The starting design was an 85-residue minibinder that lay along a strand of a ubiquitin-like domain-containing protein from Emiliania huxleyi.

Target sequence: MADEAKPEVNKINVRVKNQGGEEIHFALKSTTKLSKMMQAYADRQGQPVDSFRFVFDGERLNPDHTVDDAGLEDQDSIDAFQEQVGGHADKERAAPSFGK

Starting binder sequence: NNIMELEKFTIVLIKDPLKEGNRTTFEAEVYYKGILIAVLYVIYDDDEDDDPDLIEINYPNEKEPIYLSAKQTSEIGNFVFKKIQ

Predicted complex (target, then binder):
Amino acid sequence: MADEAKPEVNKINVRVKNQGGEEIHFALKSTTKLSKMMQAYADRQGQPVDSFRFVFDGERLNPDHTVDDAGLEDQDSIDAFQEQVGGHADKERAAPSFGK
Amino acid sequence: NNIMELEKFTIVLIKDPLKEGNRTTFEAEVYYKGILIAVLYVIYDDDEDDDPDLIEINYPNEKEPIYLSAKQTSEIGNFVFKKIQ
């Protein structure tokens, strides 16, 4: 009876897919906050985390929720959408470019 | 050098592990039969248990990936983490 305490069954694989069809896979504990996954995804993309929206099952994921709170299960897919930066008139001047 | 063997996998630690406060991160390549099948980016927070909080997995063969299960990924991450202690 001493071997049933292996909680590794609480880990799941999820995938995060972007608009270009690229996927990044994550193995996550059920107690991991989604913000950790979101930050890791953004770091891999070289972009700020707040430039992405993460959607699962038609709803935007809350970064303060855990994997379990979001109802994610093994092999679930999360969609990552990058916010549009357009809408300004075609950068007609080099606005102060302090960003990279 | 940072080559390790776990069962049928050859694991190569790519960079020195990074420790920042209570977080340890590392990057490892996983080979099966001489073929790179996955790259792991592993995060351990607080070093309080053997289980990583998060493992990011990149599968380089986009057409015919050889996937690792969550259990396999966790075992590899824990194995490497214990080795670099």

The binder's sixth strand paired with the target through backbone hydrogen bonds, from I55 to target A27 and from I57 to target H25. On the same strand, L54 nestled among target F26, L28, K36, M37 and A40, while E56 lay against target I24 and F26 and formed a salt bridge with target R44. Binder aspartates met target K11, K29 and K36, and the binder's first helix rested on target K11, I12 and A27.

All structures were computed, as was every verdict on binding, and nothing was measured. Each step modified the best design so far, called the reference, and was compared with it.

In step 1, as long as L68R was included, the binder was predicted to underperform the reference. This loop position kept its backbone hydrogen bond to target N13, and the arginine gained no new partner. Binder T73 lost its packing on target A27, but the contacts did not clearly explain the decline.

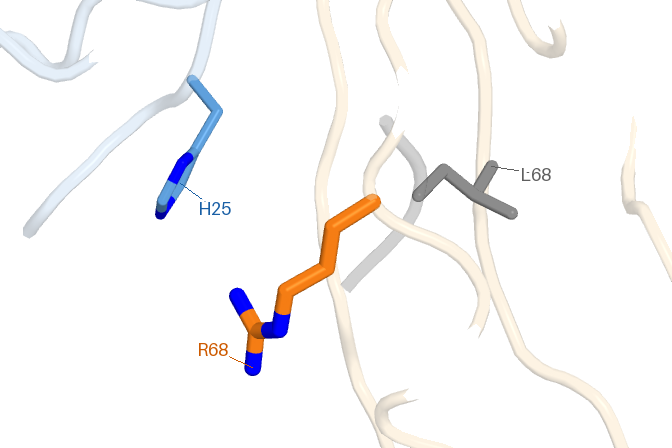
L68R near target H25, with the old side chain in gray, the new one in orange and target residues in blue. Dashes in these pictures mark polar contacts in a single prediction; the text goes by what most predictions agree on, which may be fewer bonds.

With L54K/E56L in step 2, modelled binding weakened sharply. Lysine at 54 still reached target K36 and A40 but gave up F26, L28 and M37. Leucine at 56 lay against target R44 without the salt bridge, and binder D53 lost its backbone hydrogen bond to target T32. A charge in a hydrophobic patch and a missing ion pair could both have contributed.

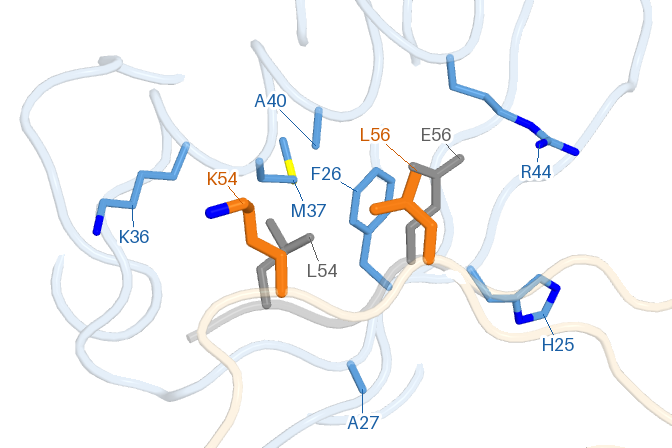
L54K/E56L with target F26, K36, M37, A40 and R44.

Step 3 set I55L/A70G against the reference: much weaker predicted binding. Leucine at 55 preserved the strand pairing and added packing on target A27. In the helix, A70 had rested on target K11 and I12, whereas glycine, lacking the methyl group, only grazed K11 and N13. Binder L54 also lost contact with target K36. This step alone could not apportion the loss.

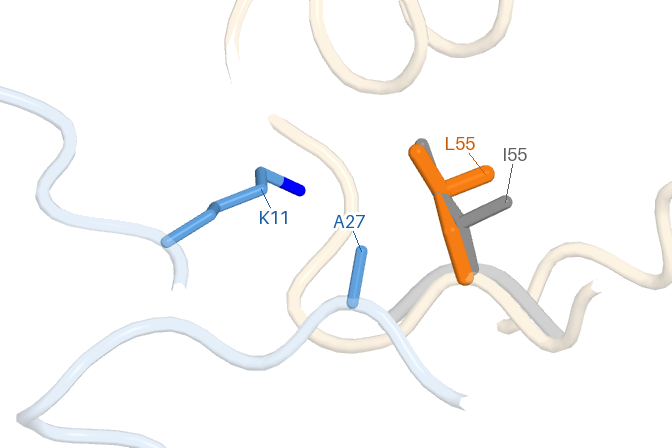
I55L with target K11 and A27.

After I55L alone in step 4, the binder showed a loss in computed affinity. The backbone bond to target A27 survived, although binder T73 no longer packed there. Leucine lacks isoleucine's branch at the beta carbon, a feature that favors strands, so it may have supported this segment less well. The milder decline suggested that A70G had added to the damage in step 3.

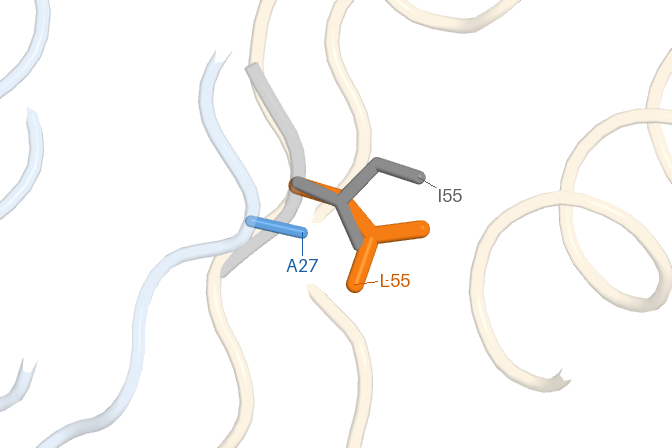
I55L beside target A27.

In step 5, provided T73A was present, the binder was expected to outbind the reference. Threonine at this helix position had pressed against target A27, which alanine scarcely reached, and binder I57 stopped packing on target H25. Lost contacts did not explain a gain, but alanine favors helices and may have fitted more easily beside the paired strands. T73A was carried forward in the new reference.

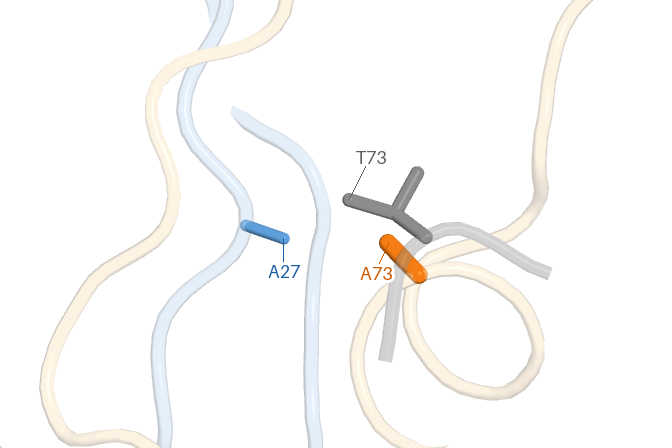
T73A beside target A27.

With Y59R in step 6, predicted binding fell steeply. The loop tyrosine had lain against target H25, while arginine only brushed target E23 and H25. Binder I66 picked up contact with that histidine, and binder L68 lost its backbone bond to target N13. A flat aromatic ring probably suited the histidine better than a flexible, charged chain.

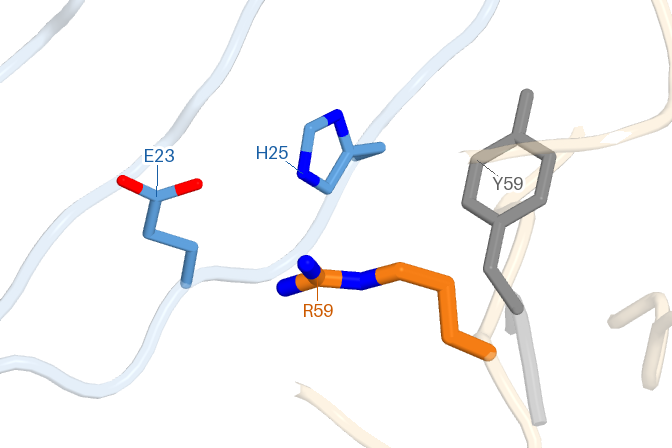
Y59R with target E23 and H25.

Step 7 compared Y44R with the reference: equivalent modelled binding. Neither residue at this fifth-strand position made lasting contact with the target, consistent with a tolerant site. Two contacts seen in the starting design reappeared, the packing of binder E56 on target R44 and the hydrogen bond from binder S74 to target K11, without evident benefit. The change was not kept.

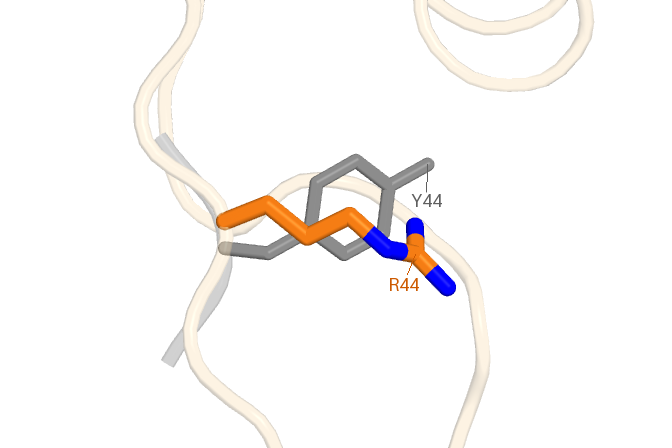
Y44R, with no target residue near enough to be drawn.

After D51M in step 8, computed affinity was on a par with the reference. The loop aspartate had formed a salt bridge with target K11 and leaned on target K29, whereas methionine simply packed against K11. That ion pair therefore seemed dispensable, or replaceable by contact with the lysine's hydrocarbon stem. The reference retained D51.

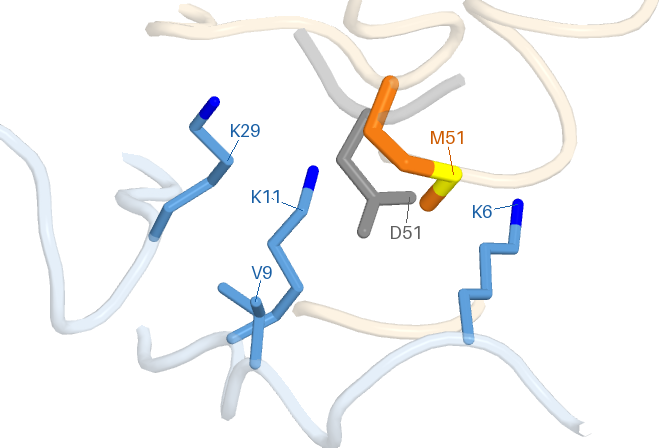
D51M with target K6, V9, K11 and K29.

In step 9, as long as it carried Y32L/N78K, the binder was predicted to bind more tightly than the reference. Position 32 lay in the fourth strand and position 78 in the first helix, and neither steadily touched the target before or after. The contacts thus offered no explanation, though an effect on the binder's own fold or charge was possible. Neither change could be credited separately, and both joined T73A in the reference.

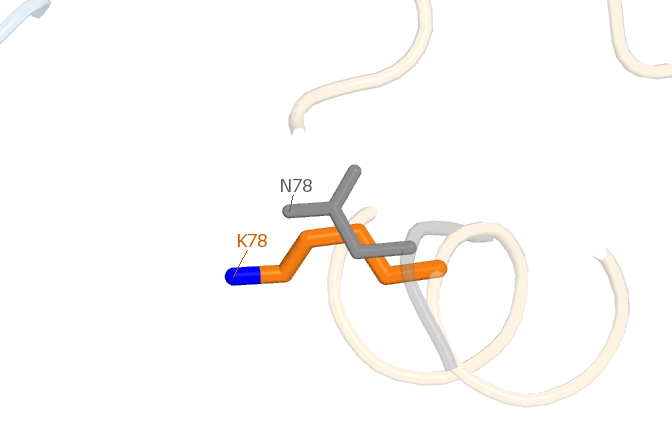
N78K, with no target residue close enough to appear.

With I55V in step 10, modelled binding held steady. Valine maintained the backbone bond to target A27, and binder I57 regained its packing on target H25. Valine is beta-branched like isoleucine, so its tolerance where leucine had fared worse suggested that branching mattered more than size. The reference was unchanged.

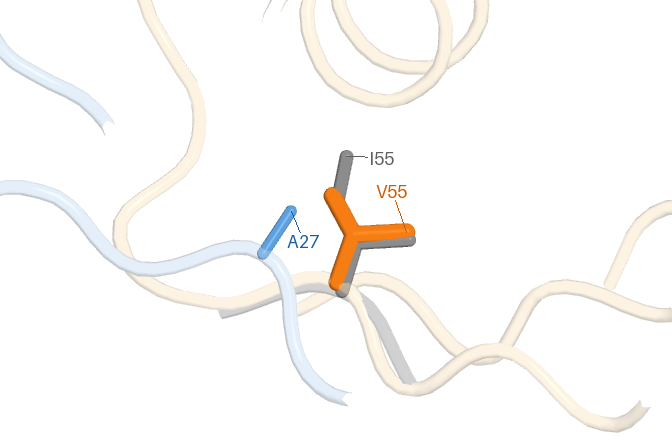
I55V beside target A27.

Step 11 weighed D16G/I55V against the reference: equivalent predicted binding. Valine again paired with target A27, and binder I57 again met target H25. Loop position 16 had no persistent target contact as either aspartate or glycine, and comparison with step 10 indicated that D16G made little difference. Neither change was adopted.

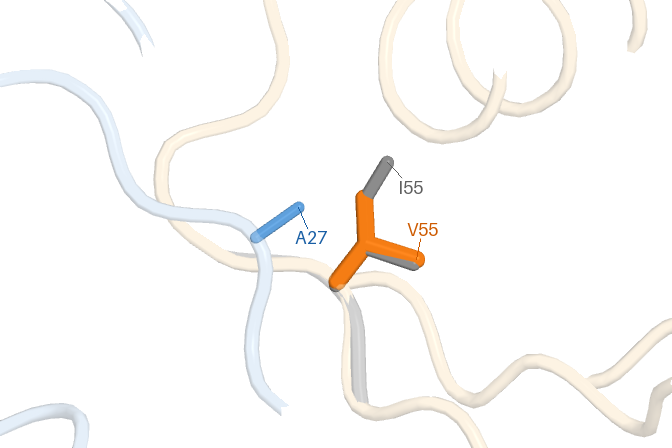
I55V, from the D16G/I55V pair, beside target A27.

After S74D in step 12, the binder lost computed affinity relative to the reference. Aspartate kept this helix position's packing on target K11 and added a salt bridge to it, while binder P52 gained a backbone hydrogen bond to the same lysine. These additions did not account for the decline. The cost of stripping water from a carboxylate, or aspartate's poor fit to helices, may have outweighed them.

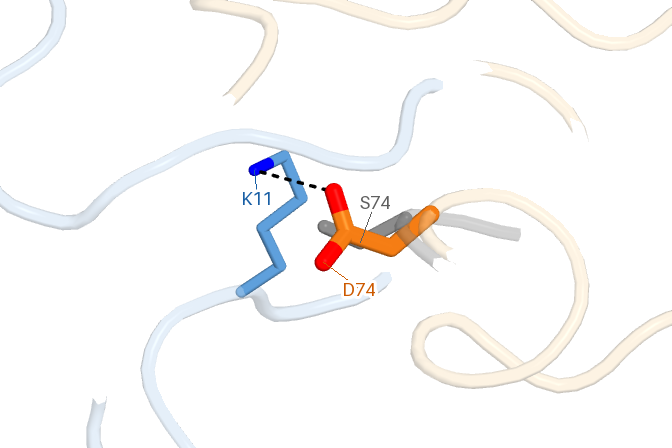
S74D beside target K11.

In step 13, when L54H/E56M was included, the binder was expected to fall short of the reference. Histidine at 54 retained target L28 and K36 but lost F26, M37 and A40. Methionine at 56 covered target I24, F26, A40 and R44 but could not form the salt bridge. New contacts from binder P52, D53 and I57 did not compensate. Poorer filling of the hydrophobic patch and loss of the ion pair were both plausible causes.

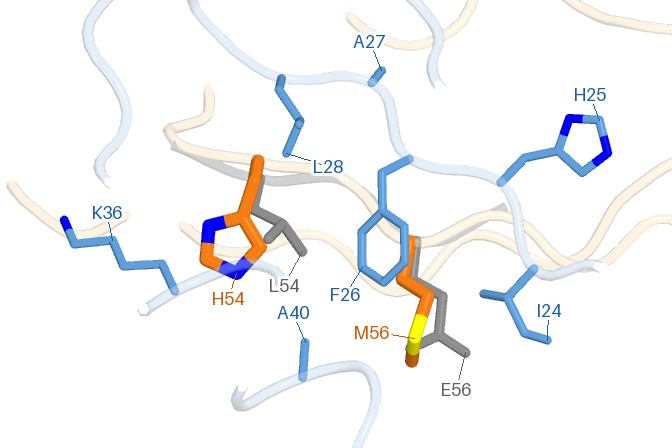
L54H/E56M with target I24, F26, L28, K36 and A40.

With L54E in step 14, predicted binding weakened greatly. Of the target patch that had surrounded leucine, glutamate held only L28, and binder Y67 also came away from target H25. This single change isolated position 54 and implied that the patch needed a nonpolar occupant, in keeping with the declines of the pairs containing lysine or histidine there.

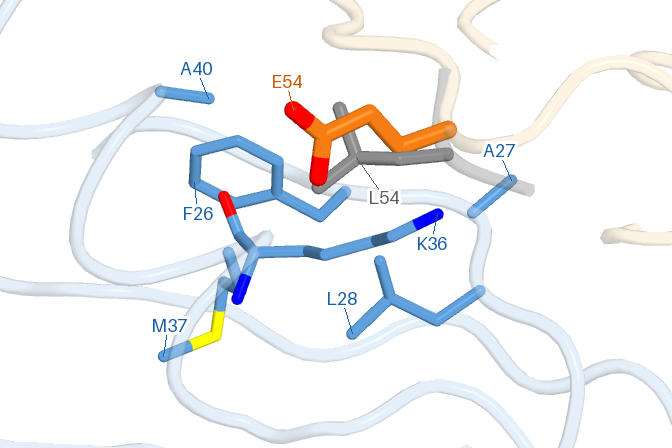
L54E with target F26, L28, K36, M37 and A40.

Step 15 set I55S/Y67T against the reference: weaker modelled binding. Serine kept the backbone bond to target A27, but threonine at loop position 67 lost the tyrosine's contact with target H25. Either the removal of a beta-branched strand residue or the removal of an aromatic ring from the histidine could have been responsible.

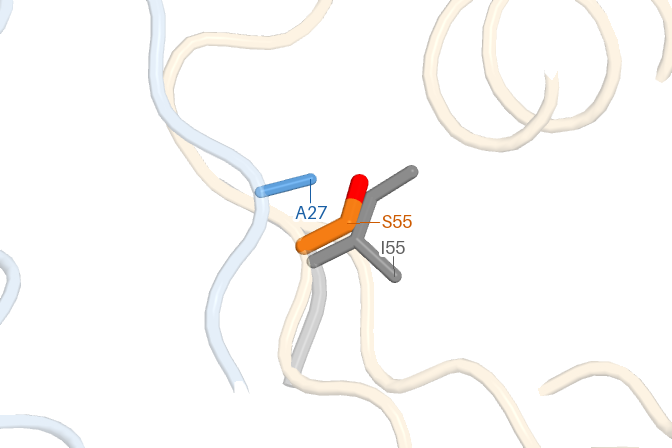
I55S beside target A27.

After D45E/Y67W in step 16, the binder matched the reference in computed affinity. Glutamate in the fifth strand preserved the salt bridge with target K36, and tryptophan lay against target H25 as tyrosine had. Conserving the acid and the aromatic ring apparently sufficed, with no net benefit from larger side chains. The pair was not retained.

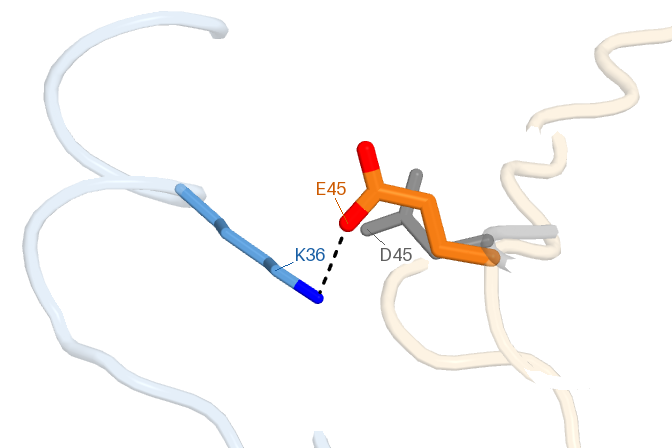
D45E beside target K36.

In step 17, as long as E48T/A70G was present, the binder was predicted to bind less well than the reference. Loop position 48 went from no stable target contact to a glancing one with K29. Glycine at 70 traded alanine's packing on target K11 and I12 for faint contact with K11, N13 and A27. Together with steps 3 and 4, this pointed to the lost methyl group or a loosened helix, although a contribution from E48T could not be excluded.

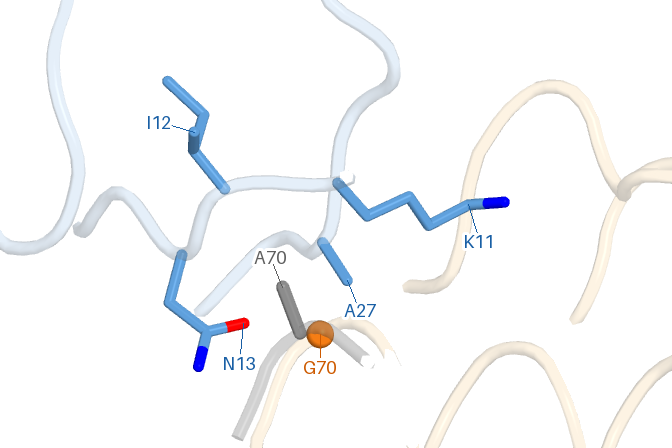
A70G with target K11, I12, N13 and A27.

The best design overall was the one from step 9, carrying Y32L/T73A/N78K. Its predicted binding was far better than that of the starting design, and its interface was modelled with confidence.

Final binder sequence: NNIMELEKFTIVLIKDPLKEGNRTTFEAEVYLKGILIAVLYVIYDDDEDDDPDLIEINYPNEKEPIYLSAKQASEIGKFVFKKIQ

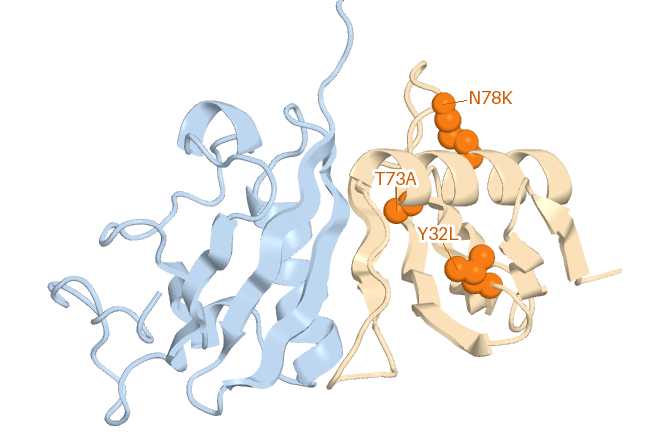
The whole final complex, with the target in pale blue, the binder in pale orange and the side chains of Y32L/T73A/N78K as orange spheres.

Overall, the predictions favored a binder strand paired with target H25 and A27, with leucine at binder position 54 filling the patch around target F26, L28 and M37, and a beta-branched isoleucine or valine at 55. They favored aromatic rings against target H25, most clearly tyrosine at binder position 59 and more tentatively tyrosine or tryptophan at 67. In the binder's helix, small side chains did best: alanine at 70 and 73 and serine at 74. Away from the interface, binder L32 and K78 helped as a pair.

Binder acids at 45, 49, 53 and 56 complemented target K29, K36 and R44, although their individual worth was not isolated, and the acid at 51 was replaceable. The choices to avoid, according to the predictions, were charged or polar residues at binder position 54, leucine at 55, arginine at 59 or 68, probably glycine at 70, and aspartate at 74 despite its added salt bridge.